Designing a minibinder against an aldehyde-activating protein

An arginine sits on one of this target's loops, offering both a positive tip for a salt bridge and a long stem for other side chains to lean on. It belongs to an aldehyde-activating protein from Pseudomonadota, approached here with a 73-residue helical minibinder. Every structure and binding effect below is computed, and nothing has been measured.

Target: MSAAAPVTGGCLCGAVRYTLTAAPVLTRQCWCRLCQYLSAGGPTNNMVVPRDALTIAGALGDYASVADSGSVMHRHFCPTCGTPVGGYAEPRPHLYVLRIGTLDDPDLYPPRQTIWTDAAPAWATIADDRPSFPGQPPAPPTPSPGTA

Starting binder: NEETFTIGGKTITLREAQIIAAIIEAASSEEYDKVEKNYFSEEEFEEALKKFNELTGHEAAEVYEIVQKHLNQ

Computed backbone of the complex, before any changes:
Amino acid sequence: MSAAAPVTGGCLCGAVRYTLTAAPVLTRQCWCRLCQYLSAGGPTNNMVVPRDALTIAGALGDYASVADSGSVMHRHFCPTCGTPVGGYAEPRPHLYVLRIGTLDDPDLYPPRQTIWTDAAPAWATIADDRPSFPGQPPAPPTPSPGTA
Amino acid sequence: NEETFTIGGKTITLREAQIIAAIIEAASSEEYDKVEKNYFSEEEFEEALKKFNELTGHEAAEVYEIVQKHLNQ
């Protein structure tokens, strides 16, 4: 099912606004240590969207860093109010990760999984209404190549 | 006799689609973005990655959805 009207969101102060014309590919809550820094003590809540469905207006701050994989990762935020908006990895420029909390309707696309729960601080409460994983979830299975 | 799909005029085998879905799954993690190579060769990964890089975002989403339906149905 698709919405007739585009989905909208943005930063706290309104300087950054976006429209989204497709449903997310997937949604996840992440408790890794990096996400804890980004949220200042909580998880991040993320939706992976097609970049060609996303239009962003306003100036974005950018923090670029190198992930363990060697990929350059870009984390975007509103430079006026500090709201984290999202980001992308340079090897995957046609996908973008938006922070679910920046949606004008934050209930629209809830996280469907929780990952990196082993990194969460001892005082965190982890919801039990969805699958959770202590680290990175396993990749979807692929057939063995041995029948050729 | 591998199953294939046509996505944006491109032919993608089921195996390539499964590798592409794994690449997309990696995009959801802020700390980890490597694809686990438990079930495919380096050559298979590089070929799937080449096809992935030729897709639009909408086409990648379509591949991901096909794989999810195939695994769960």
């Amino acid at each position: 099912m698709s919405a007739a009207a585009p989905v909208t969101g943005g930063c706290l102060c309104g300087a950054v606004r976006y429209t989204l014309t497709a449903a997310p590919v997937l949604t996840r809550q992440c408790w890794c240590r990096l996400c804890q820094y980004l949220s200042a003590g909580g998880p991040t809540n993320n939706m992976v969207v097609p970049r060609d469905a996303l239009t962003i207006a306003g100036a974005l701050g950018d923090y670029a860093s190198v992930a363990d994989s060697g990929s350059v990762m870009h984390r975007h935020f509103c430079p006026t109010c500090g709201t984290p908006v999202g980001g992308y990895a340079e090897p995957r420029p046609h996908l973008y990760v938006l922070r679910i909390g920046t949606l004008d309707d934050p209930d629209l696309y809830p996280p469907r999984q929780t990952i990196w729960t082993d990194a969460a601080p001892a005082w965190a409460t982890i919801a039990d209404d969805r699958p959770s994983f202590p680290g990175q979830p396993p990749a979807p299975p692929t057939p063995s190549p041995g029948t050729a | 006799n591998e199953e294939t799909f046509t996505i944006g005029g491109k032919t993608i085998t089921l195996r390539e689609a499964q590798i592409i879905a794994a690449i997309i799954e990696a995009a959801s993690s802020e700390e980890y973005d490597k694809v686990e190579k438990n079930y495919f060769s380096e050559e298979e990964f590089e070929e799937a990655l080449k096809k992935f890089n030729e897709l639009t975002g909408h086409e990648a989403a379509e591949v991901y959805e096909i794989v999810q339906k195939h695994l769960n149905q």

That arginine is the target's Arg92. The binder lays its first helix and the following loop across the site, with further contacts from its second and third helices. Each variant swaps one or two binder residues and is compared with the baseline, the best design so far.

Variant 1. Tyr39Asn/His70Glu comes out ahead in the prediction and becomes the baseline. The loop tyrosine only grazes the target's Pro143 and Pro145, and the asparagine makes no lasting contact. Position 70, in the third helix, stays off the target either way. The contacts don't explain the gain, and neither swap can claim it alone.

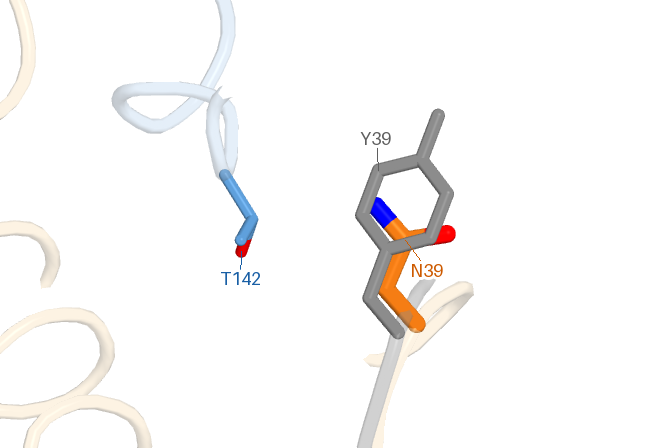
Tyr39Asn near the target's Thr142, with the old side chain in gray, the new one in orange and target residues in blue. Dashes in these pictures mark polar contacts in a single prediction; the text follows the consensus of the predictions, so the two can differ.

Variant 2. Ala61Pro is a far poorer predicted binder. The alanine, in the third helix, lightly brushes the target's Val25 and Pro50, while the proline version finds no reliable placement. Proline lacks the backbone NH that a helix needs, so it may distort this one.

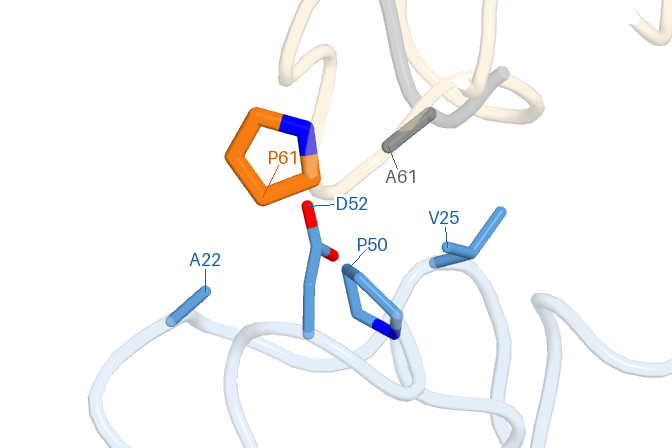
Ala61Pro laid onto the baseline pose, near the target's Ala22, Val25, Pro50 and Asp52.

Variant 3. Glu25Gln draws about level in the prediction, so the baseline stands. This first-helix position loses its salt bridge and packing with the target's Arg28, but keeps a backbone hydrogen bond to it and still rests against Pro140. The charge looks dispensable, though new binder contacts with the target's Leu26 and Asp68 may compensate.

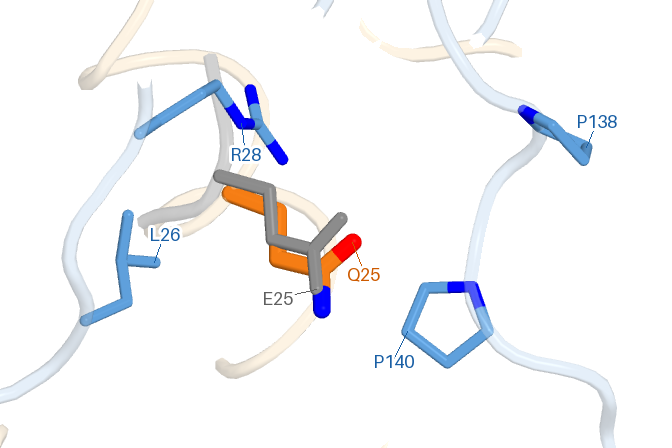
Glu25Gln beside the target's Leu26, Arg28 and Pro140.

Variant 4. Asp33Ser/Leu71Met is a predicted loss. The loop aspartate hydrogen-bonds to the target's Ser69 and Ser71 and pairs with Arg92. Serine keeps only the Ser69 bond and adds packing against Met73. The binder's Met71 meets the target's Pro141 just as leucine does, so the broken polar network is the likelier cause.

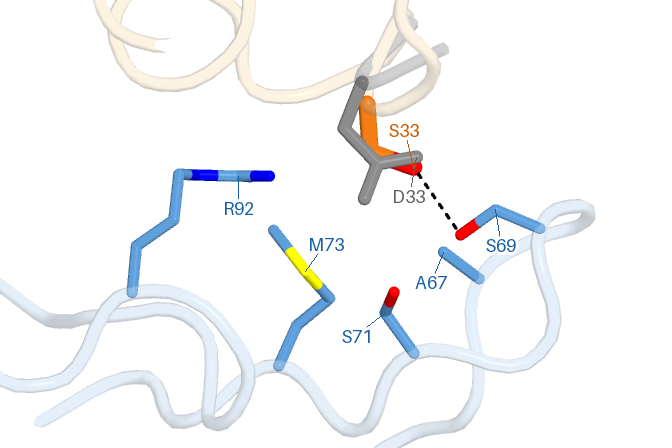
Asp33Ser among the target's Ser69, Ser71, Met73 and Arg92.

Variant 5. Phe52Asn/Tyr64Met falls far behind in the prediction. The second helix's phenylalanine lies against the target's Arg92, His94 and Leu95, whereas asparagine offers just a hydrogen bond to His94. The third helix's tyrosine covers the target's Val25 and Leu26, but methionine reaches only Val25. Losing both rings probably costs nonpolar contact, in shares we can't separate.

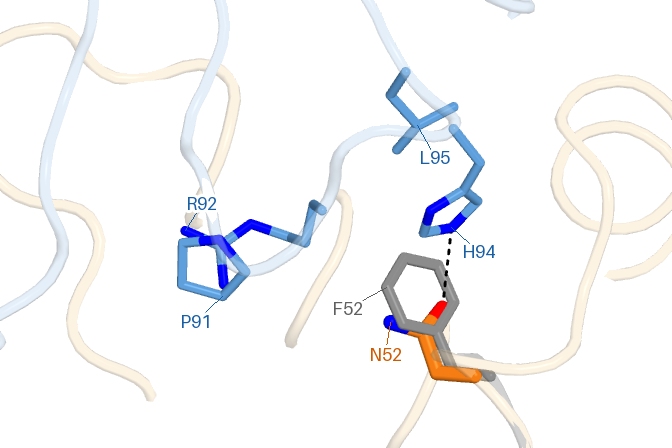
Phe52Asn facing the target's Arg92, His94 and Leu95.

Variant 6. Ala22Ile makes little predicted difference and is not kept. In the first helix, alanine skims the target's Ala139 and Pro140, and isoleucine settles against Ala139. Extra bulk apparently fits here without earning anything.

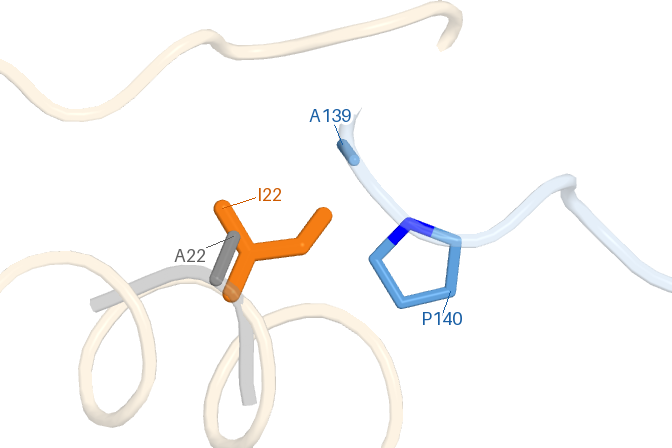
Ala22Ile next to the target's Ala139 and Pro140.

Variant 7. Leu55Pro/Tyr64Leu is far inferior by the score. In the baseline, the loop leucine just reaches the target's His94 and the tyrosine covers Val25 and Leu26. The variant has no trustworthy pose to inspect. Proline could strain the loop, the missing ring could matter, or both.

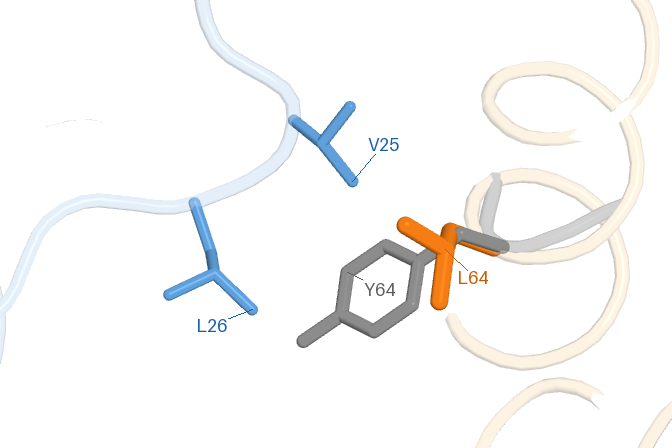
Tyr64Leu laid onto the baseline pose, by the target's Val25 and Leu26.

Variant 8. Asp33Tyr/Ala61Ile brings a large predicted loss, with no dependable pose. Tyrosine removes the charge that pairs with the target's Arg92, and isoleucine adds branched bulk near its Val25 and Pro50. Either could crowd the interface.

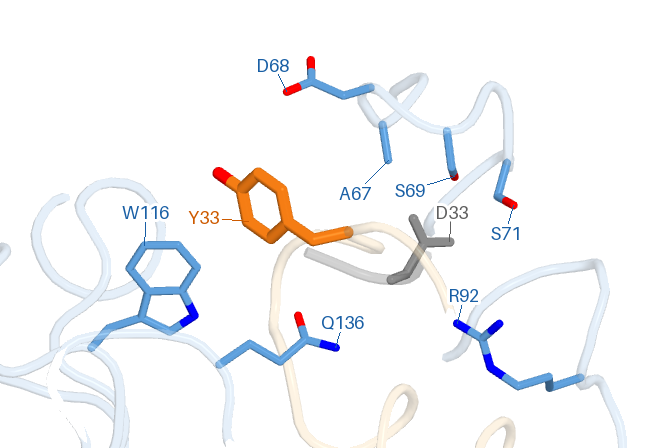
Asp33Tyr with the target's Asp68, Ser69, Ser71, Arg92 and Trp116.

Variant 9. Tyr64Phe is a poorer predicted binder. Both rings sit on the target's Val25 and Leu26, and only the hydroxyl is gone. That group has no evident hydrogen-bond partner on the target, so the contacts leave this result unexplained.

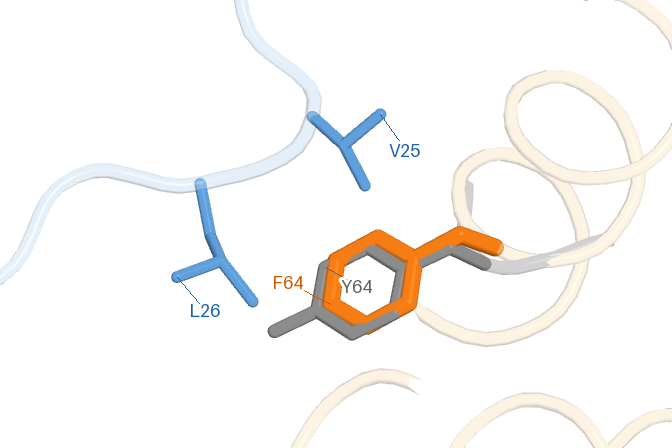
Tyr64Phe against the target's Val25 and Leu26.

Variant 10. Asp33Gly comes out behind in the prediction. With no side chain, the position gives up its bonds to the target's Ser69, Ser71 and Arg92, and the binder's Glu30 slips off the target's Leu34. This lone swap suggests that the aspartate anchors the loop, which glycine may also loosen.

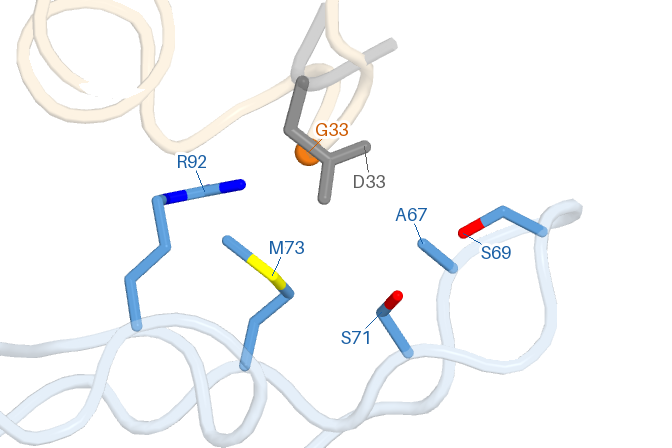
Asp33Gly near the target's Ser69, Ser71 and Arg92.

Variant 11. Glu25Asp is inferior by the score. It keeps the salt bridge and backbone bond to the target's Arg28, plus the Pro140 contact, and loses only packing against Arg28. Glutamine loses that packing too at no overall cost, so the cause is unclear. Aspartate's weaker taste for helices may contribute.

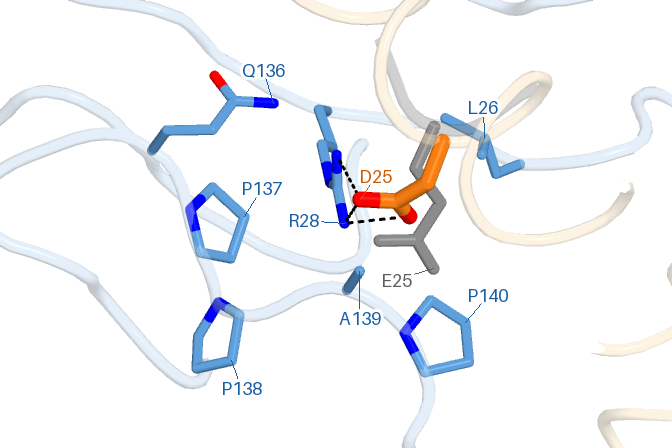
Glu25Asp beside the target's Arg28 and Pro140.

Variant 12. With Tyr64Arg, the result is a predicted loss. Arginine still lies across the target's Val25 and Leu26 and even hydrogen-bonds to the Val25 backbone, while the binder's Ala27 loses touch with the target's Arg92. A flexible, charged chain may suit this greasy patch less well than tyrosine.

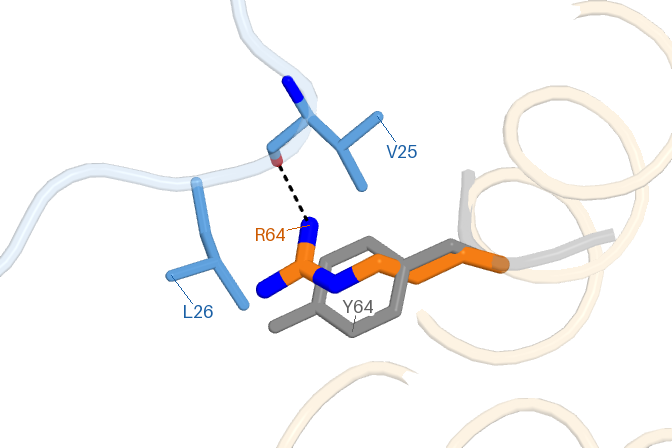
Tyr64Arg over the target's Val25 and Leu26.

Variant 13. Glu25Ala/Glu70Val roughly ties in the prediction, leaving the baseline in place. Alanine retains only the backbone bond to the target's Arg28, and position 70 remains clear of the target. Unless valine hides a cost by compensating, the Glu25 side chain adds little.

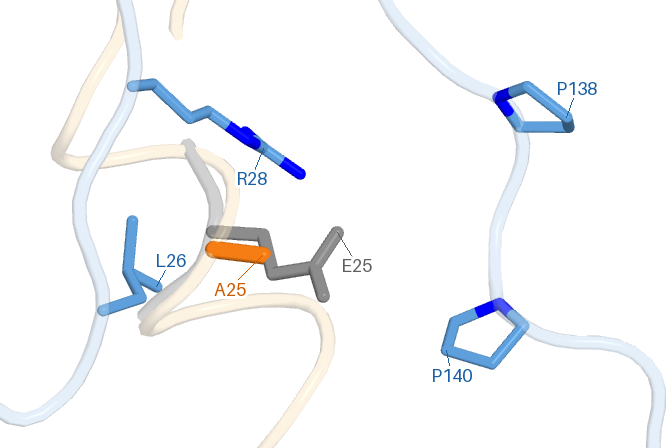
Glu25Ala near the target's Leu26, Arg28 and Pro140.

Variant 14. Leu55Phe/Tyr64Phe trails the baseline in the prediction. Like leucine, the binder's Phe55 hardly reaches the target's His94, and its Phe64 stays on the target's Val25 and Leu26. Tyr64Phe already loses alone, and the added ring at 55 does not rescue it.

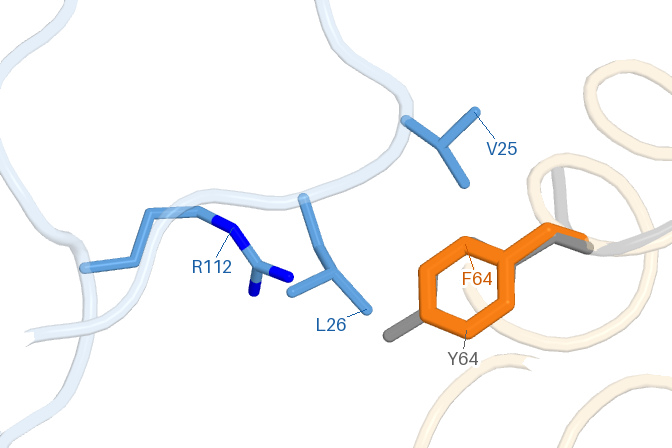
Tyr64Phe with the target's Val25, Leu26 and Arg112.

Variant 15. His58Leu is a better predicted binder and becomes the baseline. Near the start of the third helix, histidine hydrogen-bonds to the target's Asp52 and contacts Pro50, Asp52 and Ala53. Leucine drops the side-chain bond and the Ala53 contact but keeps the rest, including a backbone bond to Asp52. The binder's Gly57 gains its own backbone bond to the target's Asp52, and its Gln18 now meets the target's Pro143. A nonpolar side chain beside Pro50 may seat the helix better.

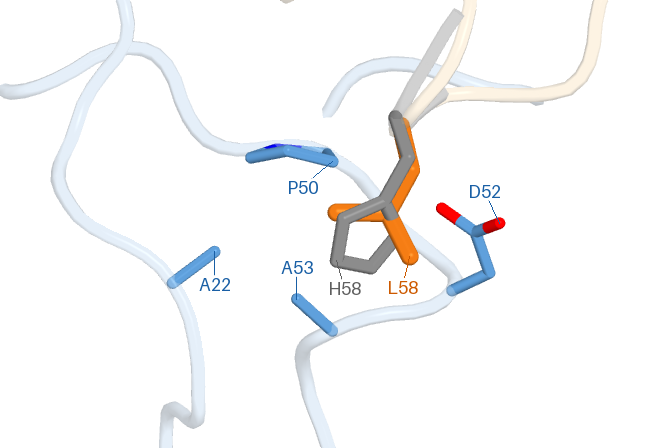
His58Leu by the target's Pro50, Asp52 and Ala53.

Variant 16. Ala21Phe/Ala27Thr, both in the first helix, comes out behind in the prediction. Phenylalanine firms up a faint contact with the target's Pro140. Threonine trades packing on Arg92 for a hydrogen bond and reaches Val48 and Leu95. Meanwhile, the binder's Glu25, Glu30 and Tyr32 lose contacts with the target's Pro140, Leu38 and Gln136, respectively. The added bulk may nudge the helix and loop out of place.

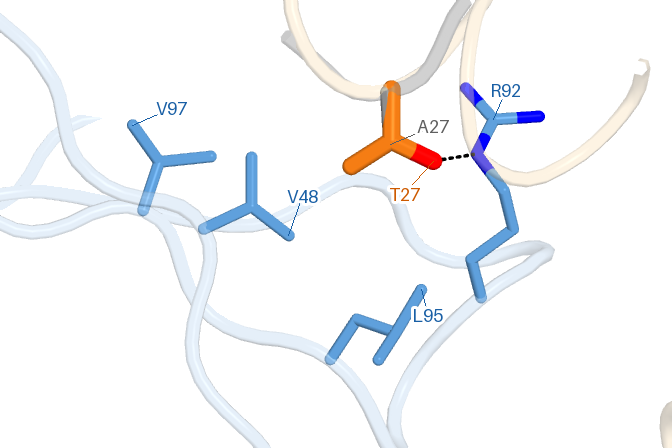
Ala27Thr among the target's Val48, Arg92, Leu95 and Val97.

Variant 17. Asp33Lys is a far poorer predicted binder. Lysine holds none of the aspartate's contacts with the target's Ser69, Ser71 and Arg92, and the pose shifts. The binder's Glu30 loses its backbone bond to the target's Arg75, and its Tyr32 leaves the target's Trp116 and Gln136. Repulsion from Arg92 probably compounds the loss of the anchor.

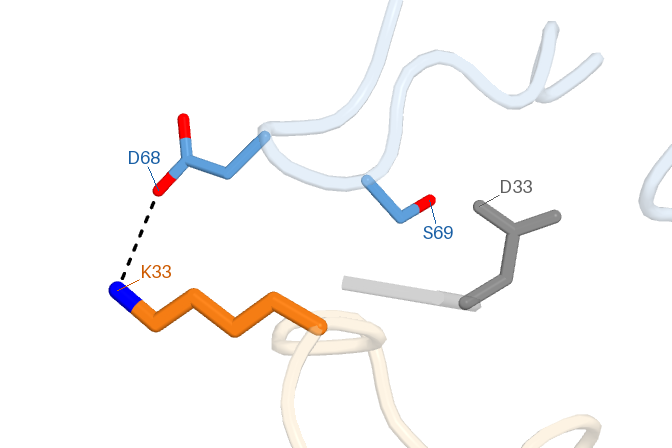
Asp33Lys near the target's Asp68 and Ser69, with the old binder laid onto the new pose.

The best design overall is variant 15, carrying Tyr39Asn/His58Leu/His70Glu. It is a far better predicted binder than the starting design, and its interface is modelled with confidence.

Final binder: NEETFTIGGKTITLREAQIIAAIIEAASSEEYDKVEKNNFSEEEFEEALKKFNELTGLEAAEVYEIVQKELNQ

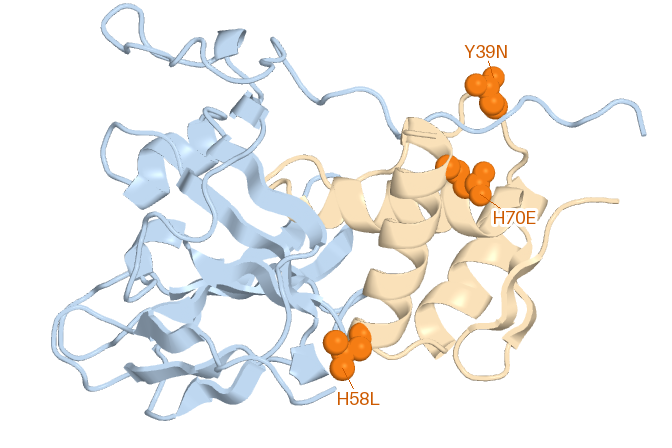
The final complex, with the target in pale blue, the binder in pale orange and side chains that differ from the start as orange spheres.

So what does this target want? The predictions favor an acidic binder loop, with Asp33 tying together the target's Ser69, Ser71 and Arg92. The binder's Glu30 also pairs with the target's Arg75 and Arg99, though no swap tests it. Around that loop they favor three packing side chains: tyrosine specifically at 64, over the target's Val25 and Leu26; leucine at 58, beside its Pro50; and probably phenylalanine at 52, against its Arg92, His94 and Leu95. Asn39 and Glu70 are favored as a pair, without steady target contacts.

The binder's position 22 tolerates isoleucine, and position 25 accepts glutamine or apparently alanine, but not aspartate. The predictions argue against replacing Asp33, especially with a positive charge, and against proline at 61. From paired swaps, they more tentatively discourage proline at 55 and extra bulk at 21, 27 and 61.